# Antibody Fv variants against a bacterial HTH cro/C1-type domain-containing protein

The target is a bacterial HTH cro/C1-type domain-containing protein.

Target sequence (residues cited without a prefix): MLNRVKLFRIEKNLSQKKLAELVGVTRQTIGLIEKGQYNPTLHLCLQICYQLDKTLDQVFWIDQSEARKVEKS

Starting Fv (heavy chain H: and light chain L:, each numbered sequentially): VH: QITLKESGPTLVKPTQTLTLTCTFSGFSLSDSDVVVSWIRQPPGKALEWLALIFVTDKTYNNPSLKSRLTVTKDTSKNQVVLTMTNMDPVDTATYYCARGLGAVYFDYWGQGTLVTVSS VL: DIQMTQSPSSLSTSVGDRVTITCRASQGDDSEYAWYQQKPGKAPKLLIYEVSTLLSGVASRFSGSGSGTDFTFTISSLQPEDVATYFCQQSYVGTLTFGQGTKLEIK

This is the structural model for those sequences.
Amino acid sequence: MLNRVKLFRIEKNLSQKKLAELVGVTRQTIGLIEKGQYNPTLHLCLQICYQLDKTLDQVFWIDQSEARKVEKS
Amino acid sequence: QITLKESGPTLVKPTQTLTLTCTFSGFSLSDSDVVVSWIRQPPGKALEWLALIFVTDKTYNNPSLKSRLTVTKDTSKNQVVLTMTNMDPVDTATYYCARGLGAVYFDYWGQGTLVTVSS
Amino acid sequence: DIQMTQSPSSLSTSVGDRVTITCRASQGDDSEYAWYQQKPGKAPKLLIYEVSTLLSGVASRFSGSGSGTDFTFTISSLQPEDVATYFCQQSYVGTLTFGQGTKLEIK
């Protein structure tokens, strides 16, 4: 899932490790999210947004064509 | 086509303030996840990072120079401006602006402008 | 304070040879690495980002690898157009550091 987590994390001067600690996941999970290779739960997306002082649509916007693809979660 | 162009004085005297402008074409500073950086290179020497500015106007300066550096952005003119105070002959270098899309590695660079600091 | 040591500082070798350039950082966790090529009178050109990812349009003979504080840039078979100075870049949370550069020449 395409997102702006990396951009806004760097802007907030947060390491991957620190963001992971704040939202209760591993650093590896943050890395996969930033690469678009992990589909976080809505709850995790909201936790990330709160830490970045952003909204869901600022951080987790996907193109409609991406949303229509069949995905396994 | 995406281009970046540095502009400003090519000769400054010691103690003067340098102001350089980076003008962007082919994309908008307001419409993209662009991170802009200023980087300099003394003749024959290594690259030295100066500063970063994010789309939100958040900035980070090289700690060794941070009191001398100010970076600002004018999205209406599609420009980023570097101000560097108290110039010294050791600051003679080619000054580049560069952009990274959502990241701090830079896929587009300006051609650079040589700034010479001498009396 | 992050310090970068890039080696070698210069290298002269033959067309077709394998070229290896290394960067060592004083701190490495949560860092990203990139590699740039710079030809005389030109701005640097990004080749590799995030340690090992080639930028679109970059020849496949270029590669990057590494972990922790030790990072390696490789040209599998040197071509004449690869004569340049190569720089590594480390980025860590709002700070950037470049290596000193490696001048690559053909014998």

All structures and binding effects described here come from computation, not from measurement.

(1) The double substitution H:F54R + L:Y92H scores far below the starting design and is not kept. In the starting complex, H:F54 in CDR-H2 rests against L7, I10 and E11 on a target helix, while L:Y92 in CDR-L3 only grazes S15. The variant cannot be placed reliably on the target, so its contacts are unknown. A charged arginine is plausibly a poor replacement for a nonpolar ring beside leucine and isoleucine, although the effects of the two substitutions cannot be separated.

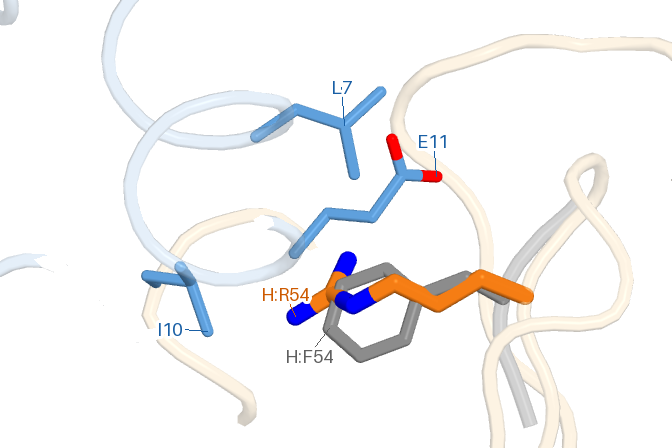
H:F54R, with the variant laid onto the earlier design's pose, showing the old side chain in gray, the new one in orange and target residues L7, I10 and E11 in blue. These views use one predicted model apiece and draw its polar contacts as dashes; the description keeps to bonds found in a majority of the models.

(2) H:Y60F, in CDR-H2, is predicted to boost binding over the starting design and becomes the best design so far. The tyrosine lies against N13 and hydrogen bonds to the target backbone at E11 and N13. Phenylalanine, which lacks the hydroxyl, gives up that bonding but keeps the packing. The ring therefore seems to be the useful part of the residue. A polar group must shed water to enter an interface, and the bonds made by this hydroxyl may not repay that cost.

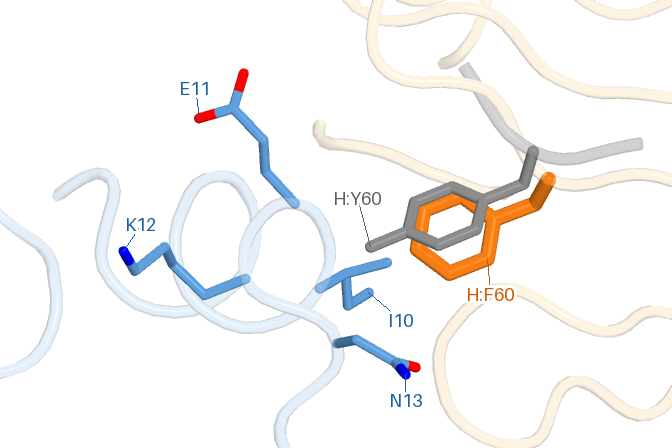
H:Y60F beside target residues I10, E11, K12 and N13.

(3) L:V93F is predicted to destabilize the complex relative to the best design so far, so valine stays. From CDR-L3, L:V93 fits against I10 and the loop that follows it, at N13, L14 and S15. No dependable model of the complex emerges with phenylalanine. Since both side chains are nonpolar, size or shape is the likely difficulty: a site that accommodates a compact, branched residue may have no room for a ring.

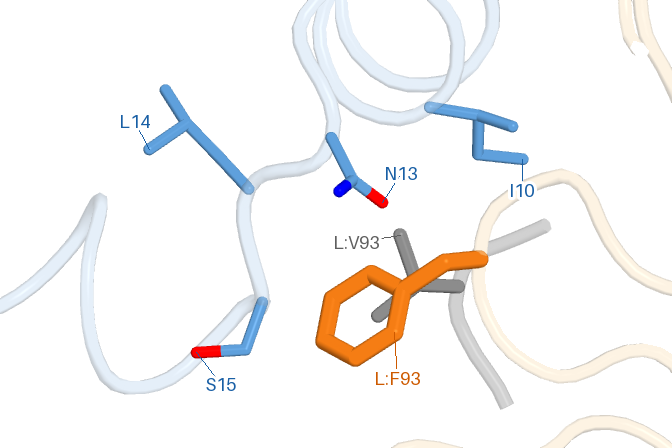
L:V93F with target residues I10, N13, L14 and S15.

(4) With H:S32D + L:D30S, the design scores far below the best so far and is set aside. H:S32 in CDR-H1 has no persistent contact with the target. L:D30 in CDR-L1, by contrast, packs against S15 and Q16, hydrogen bonds to S15 and the backbone of Q16 and K17, and forms a salt bridge with R27. The variant's binding mode is uncertain. A short, neutral serine would probably fail to sustain that network, though the added heavy-chain charge may also contribute.

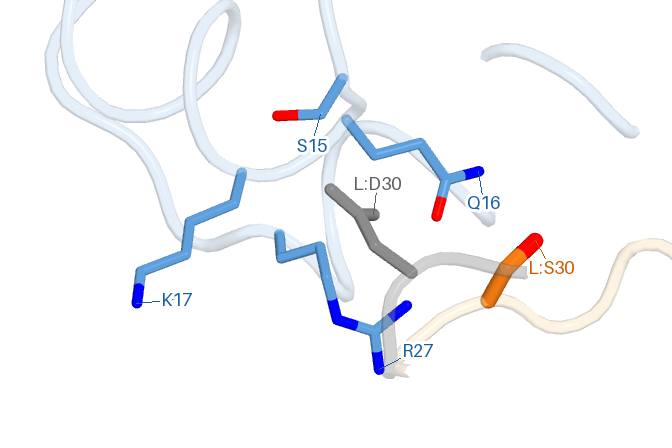
L:D30S near target residues S15, Q16, K17 and R27.

(5) H:G102N, in CDR-H3, scores about level with the best design so far, which is left as it is. The glycine makes only marginal contact with L7, whereas asparagine reaches R4 and hydrogen bonds to the backbone of N3. These added contacts bring no evident benefit, perhaps because they merely replace interactions with water.

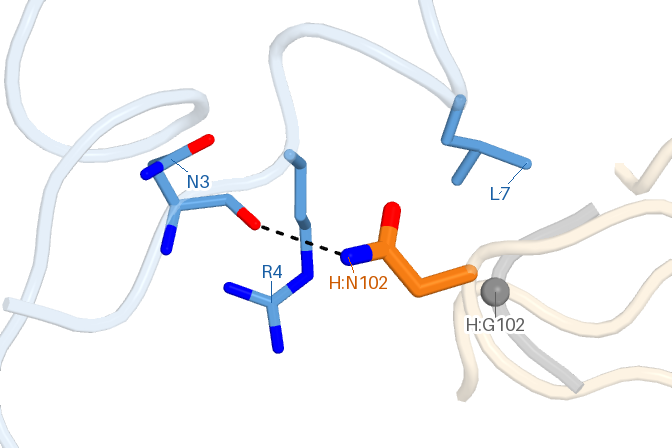
H:G102N with target residues N3, R4 and L7.

(6) H:F60T is predicted to diminish binding and is not carried forward. Phenylalanine covers N13, but the shorter threonine makes no lasting contact with the target. Elsewhere, L:V93 loses its packing against I10, and H:K58 gains a hydrogen bond to the backbone of E11 that apparently does not compensate. The result suggests that H:60 needs the reach and flat surface of a ring.

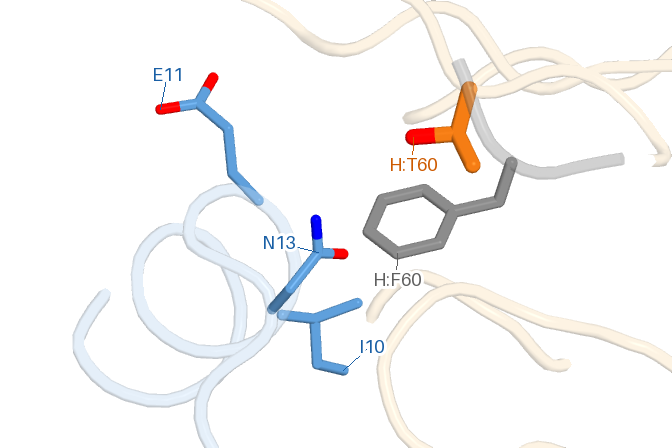
H:F60T alongside target residues I10, E11 and N13.

(7) The pair H:Y105W + L:G94L leaves the predicted stability of the complex essentially unchanged, and neither substitution is retained. At H:105 in CDR-H3, tyrosine and tryptophan alike only brush K6. In CDR-L3, L:L94 packs against I10 and N13, where glycine scarcely reached I10, and H:K58 again gains a hydrogen bond to the E11 backbone. However, packing is lost between H:F60 and N13, L:V93 and I10, and L:D30 and S15. The leucine seems to take over surface that other binder residues already covered.

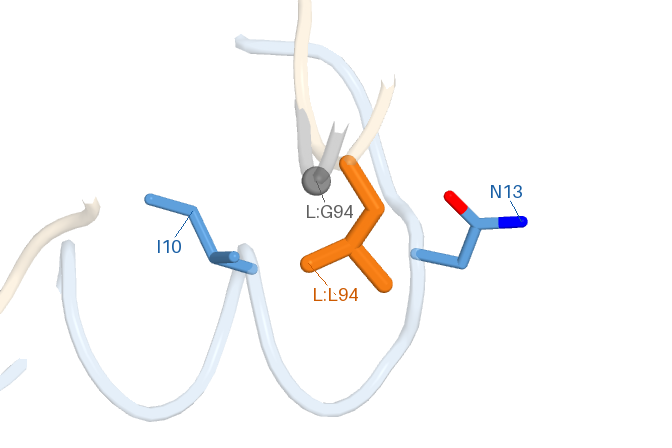
L:G94L next to target residues I10 and N13.

(8) H:K58Q has little effect on predicted binding, and lysine is kept. Both residues at this CDR-H2 position lie against E11. Although lysine and glutamate carry opposite charges, they form no salt bridge in the model, which may be why a neutral side chain of comparable length serves as well.

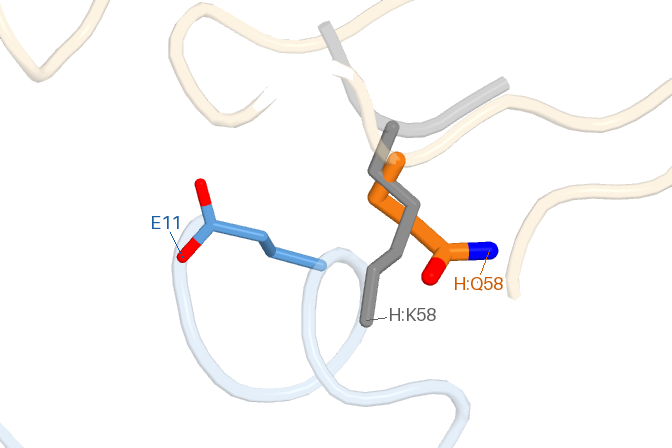
H:K58Q and target residue E11.

(9) H:T56S + L:D29E is predicted to stabilize the complex, making this the best design so far. In CDR-H2, serine preserves the threonine's hydrogen bond to E11 without its packing. In CDR-L1, L:D29 only skims R27, whereas the longer L:E29 forms a salt bridge with K17. H:D33 also loses its contact with L7. The extra reach of glutamate toward a positive charge is an attractive explanation, but neither substitution is tested alone, and both are carried forward.

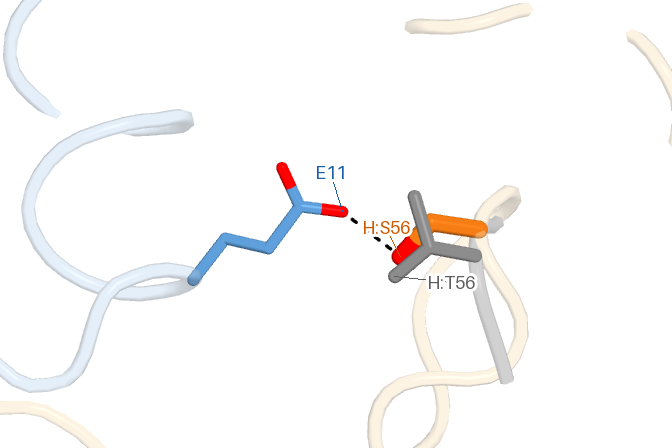
H:T56S beside target residue E11.

(10) Combining H:F60S + L:E50L is predicted to diminish binding sharply, and both are discarded. The substitutions remove the ring that sits against N13 and the CDR-L2 carboxylate that forms a salt bridge with K6. The resulting complex is too uncertain for new contacts to be read. Serine probably shares the short reach of threonine in design 6, and leucine cannot pair with a lysine's charge, so either change or both could be responsible.

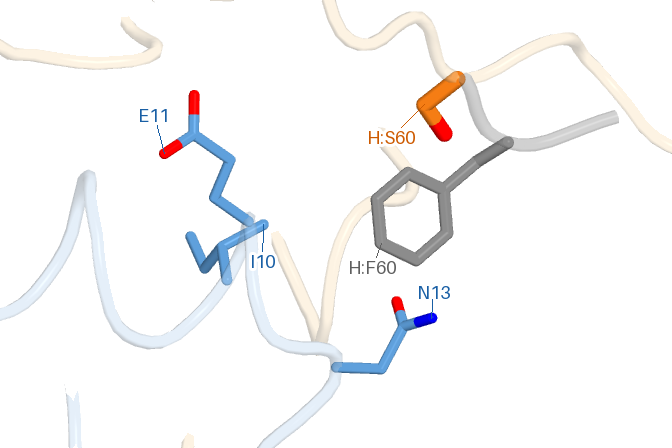
H:F60S with target residues I10, E11 and N13.

(11) L:D30E scores on a par with the best design so far and is not adopted. Glutamate keeps the aspartate's contact with S15 and its hydrogen bonds to the backbone of Q16 and K17. It also packs against Q16 and R27, but no longer forms the R27 salt bridge, which passes to L:E29 as that residue leaves K17. This part of CDR-L1 appears to tolerate either acid by rearranging its charge pairs.

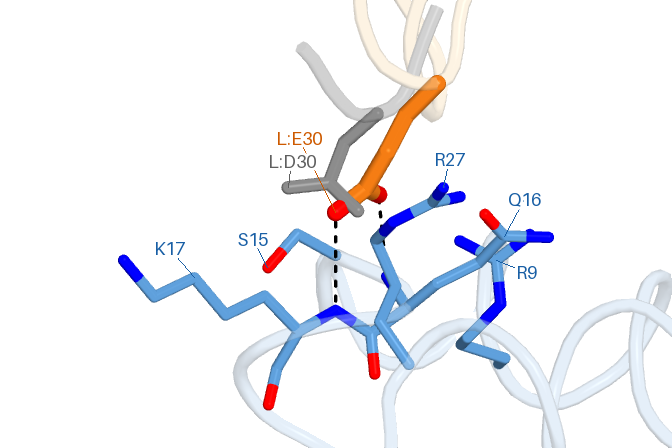
L:D30E among target residues R9, S15, Q16, K17 and R27.

(12) L:E32Y + L:V93M is predicted to destabilize the complex severely and is dropped. In CDR-L1, L:E32 forms a salt bridge with K6, despite lying near the like-charged E34. Tyrosine replaces the bridge with packing against K6 and hydrogen bonds to R9, Q16 and E34. Methionine at L:93 holds on to N13, L14 and S15 but loses I10, as does H:V104. Meanwhile, L:D30 gains a salt bridge with R9 and contact with Q16, but both it and L:E29 lose their bonds to K17. The new polar contacts apparently cannot offset the losses at K6, I10 and K17, though each substitution's share is unknown.

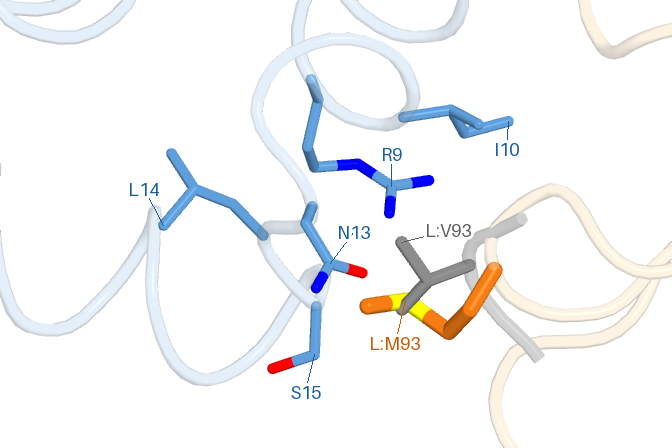
L:V93M with target residues R9, I10, N13, L14 and S15.

(13) H:F60K scores below the best design so far, so phenylalanine remains. Lysine hydrogen bonds to N13 instead of packing against it, and H:K58 gains a hydrogen bond to the E11 backbone. Both H:V104 and L:V93 lose contact with I10. Together with the tyrosine and threonine results, this suggests that a nonpolar ring is worth more at H:60 than the ability to form hydrogen bonds.

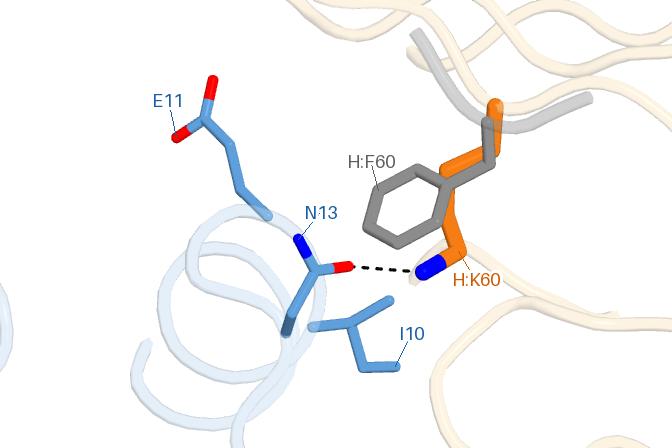
H:F60K near target residues I10, E11 and N13.

(14) For H:S32E + H:D33Y, in CDR-H1, predicted binding is about the same as before, and the pair is not kept. H:32 stays peripheral, lightly touching R4 and L7 as serine and L7, F8 and Q58 as glutamate. H:D33 lies against R4 and forms a salt bridge with it, while tyrosine gives up the bridge and spreads across R4, L7 and F8. Broader packing may roughly balance the lost charge pair.

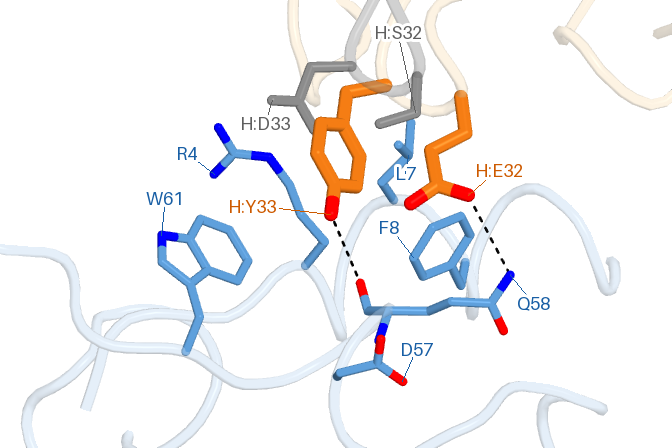
H:S32E + H:D33Y with target residues R4, L7, F8, D57, Q58 and W61.

(15) H:F60V + L:D30W scores far below the best design so far and goes no further. It removes both the ring against N13 and the aspartate that engages S15, R27 and the backbone of Q16 and K17. The modelled placement of this variant is unreliable. Valine is probably too short to stand in for the ring, and tryptophan is bulky and has no carboxylate to offer the target backbone, but their effects cannot be told apart.

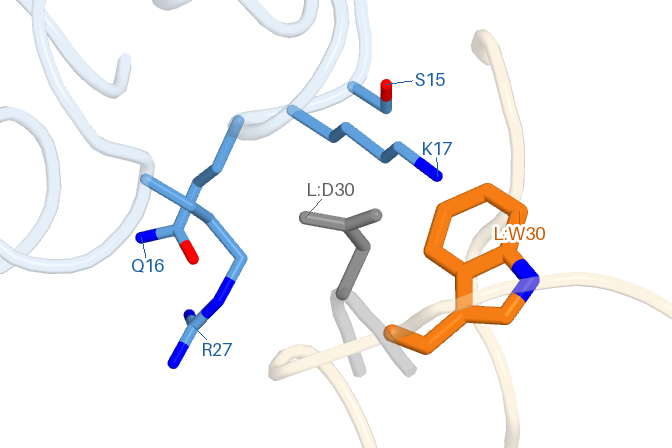
L:D30W beside target residues S15, Q16, K17 and R27.

(16) The CDR-H3 pair H:G102N + H:A103V is predicted to boost binding and gives the best design so far. Beforehand, H:G102 only grazes K6 and L7, and H:A103 hardly reaches L7. Afterward, H:N102 hydrogen bonds to K6 through its own backbone, and H:V103 packs against K6, L7 and I10. H:V104 loses its contact with I10, and L:E32 no longer sits close to E34. Because H:G102N alone made little difference in design 5, the valine's larger nonpolar surface is the likelier source of the gain. That test used an earlier background, however, and the two substitutions may act together.

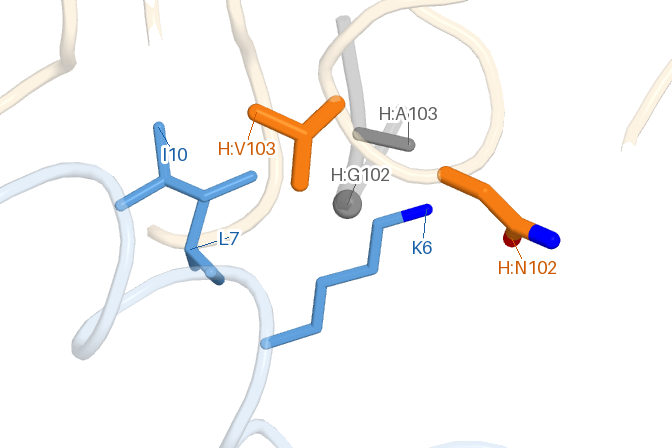
H:G102N + H:A103V with target residues K6, L7 and I10.

(17) H:F54N + L:E29Q is predicted to destabilize the complex greatly and is not retained. Asparagine replaces the ring lying on L7, I10 and E11 with a small polar group, and glutamine removes the charge that pairs with K17. No trustworthy arrangement of the complex is obtained. As in design 1, the result fits a need for a nonpolar residue at H:54, but in both cases a second substitution prevents a firm assignment.

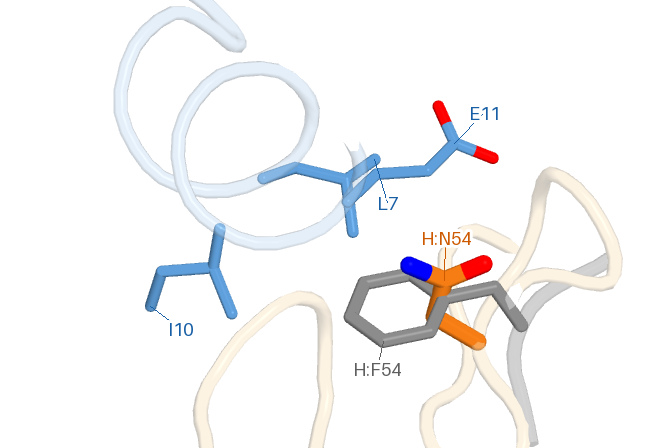
H:F54N, with the variant laid onto the earlier design's pose, near target residues L7, I10 and E11.

Design 16 is the best overall. It carries H:T56S + H:Y60F + H:G102N + H:A103V + L:D29E, scores far above the starting design and has a confidently modelled interface.

Its sequence is: VH: QITLKESGPTLVKPTQTLTLTCTFSGFSLSDSDVVVSWIRQPPGKALEWLALIFVSDKTFNNPSLKSRLTVTKDTSKNQVVLTMTNMDPVDTATYYCARGLNVVYFDYWGQGTLVTVSS VL: DIQMTQSPSSLSTSVGDRVTITCRASQGEDSEYAWYQQKPGKAPKLLIYEVSTLLSGVASRFSGSGSGTDFTFTISSLQPEDVATYFCQQSYVGTLTFGQGTKLEIK

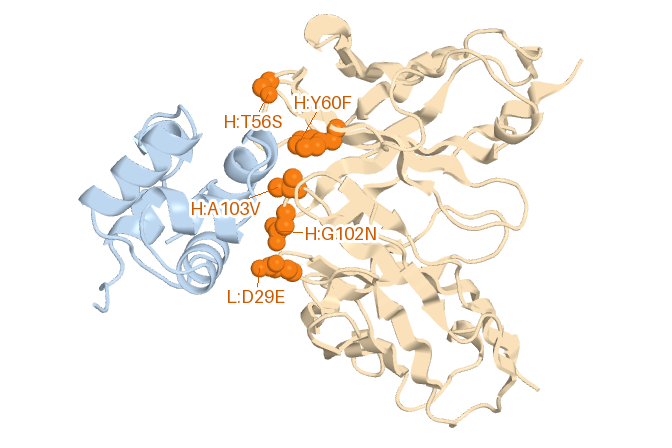
The whole final complex, with the target in pale blue, the binder in pale orange and the side chains that differ from the starting design as orange spheres.

Against this target, the predictions favor nonpolar coverage of L7, I10 and the adjoining loop from N13 to S15. Phenylalanines at H:54 and H:60 and compact valines at H:103 and L:93 supply it. The evidence is most direct at H:60, where phenylalanine scores above tyrosine, threonine and lysine, and at L:93, where valine scores above phenylalanine. Around this patch, the favored designs place acids opposite the target's basic residues: L:E32 by K6, L:E29 by K17, and aspartate or glutamate at L:30, near R27 and the backbone of K17. A small hydroxyl-bearing residue at H:56 hydrogen bonds to E11. There is more latitude at H:58, and apparently at H:33 opposite R4.

The predictions disfavor small or polar residues at H:60 and added bulk at L:93. On the weaker evidence of paired substitutions, they also disfavor polar residues at H:54 and removal of the acids at L:29, L:30, L:32 and L:50. Extra hydrogen bonds are not in themselves expected to strengthen binding, particularly when they come at the expense of packing around I10 or an existing salt bridge.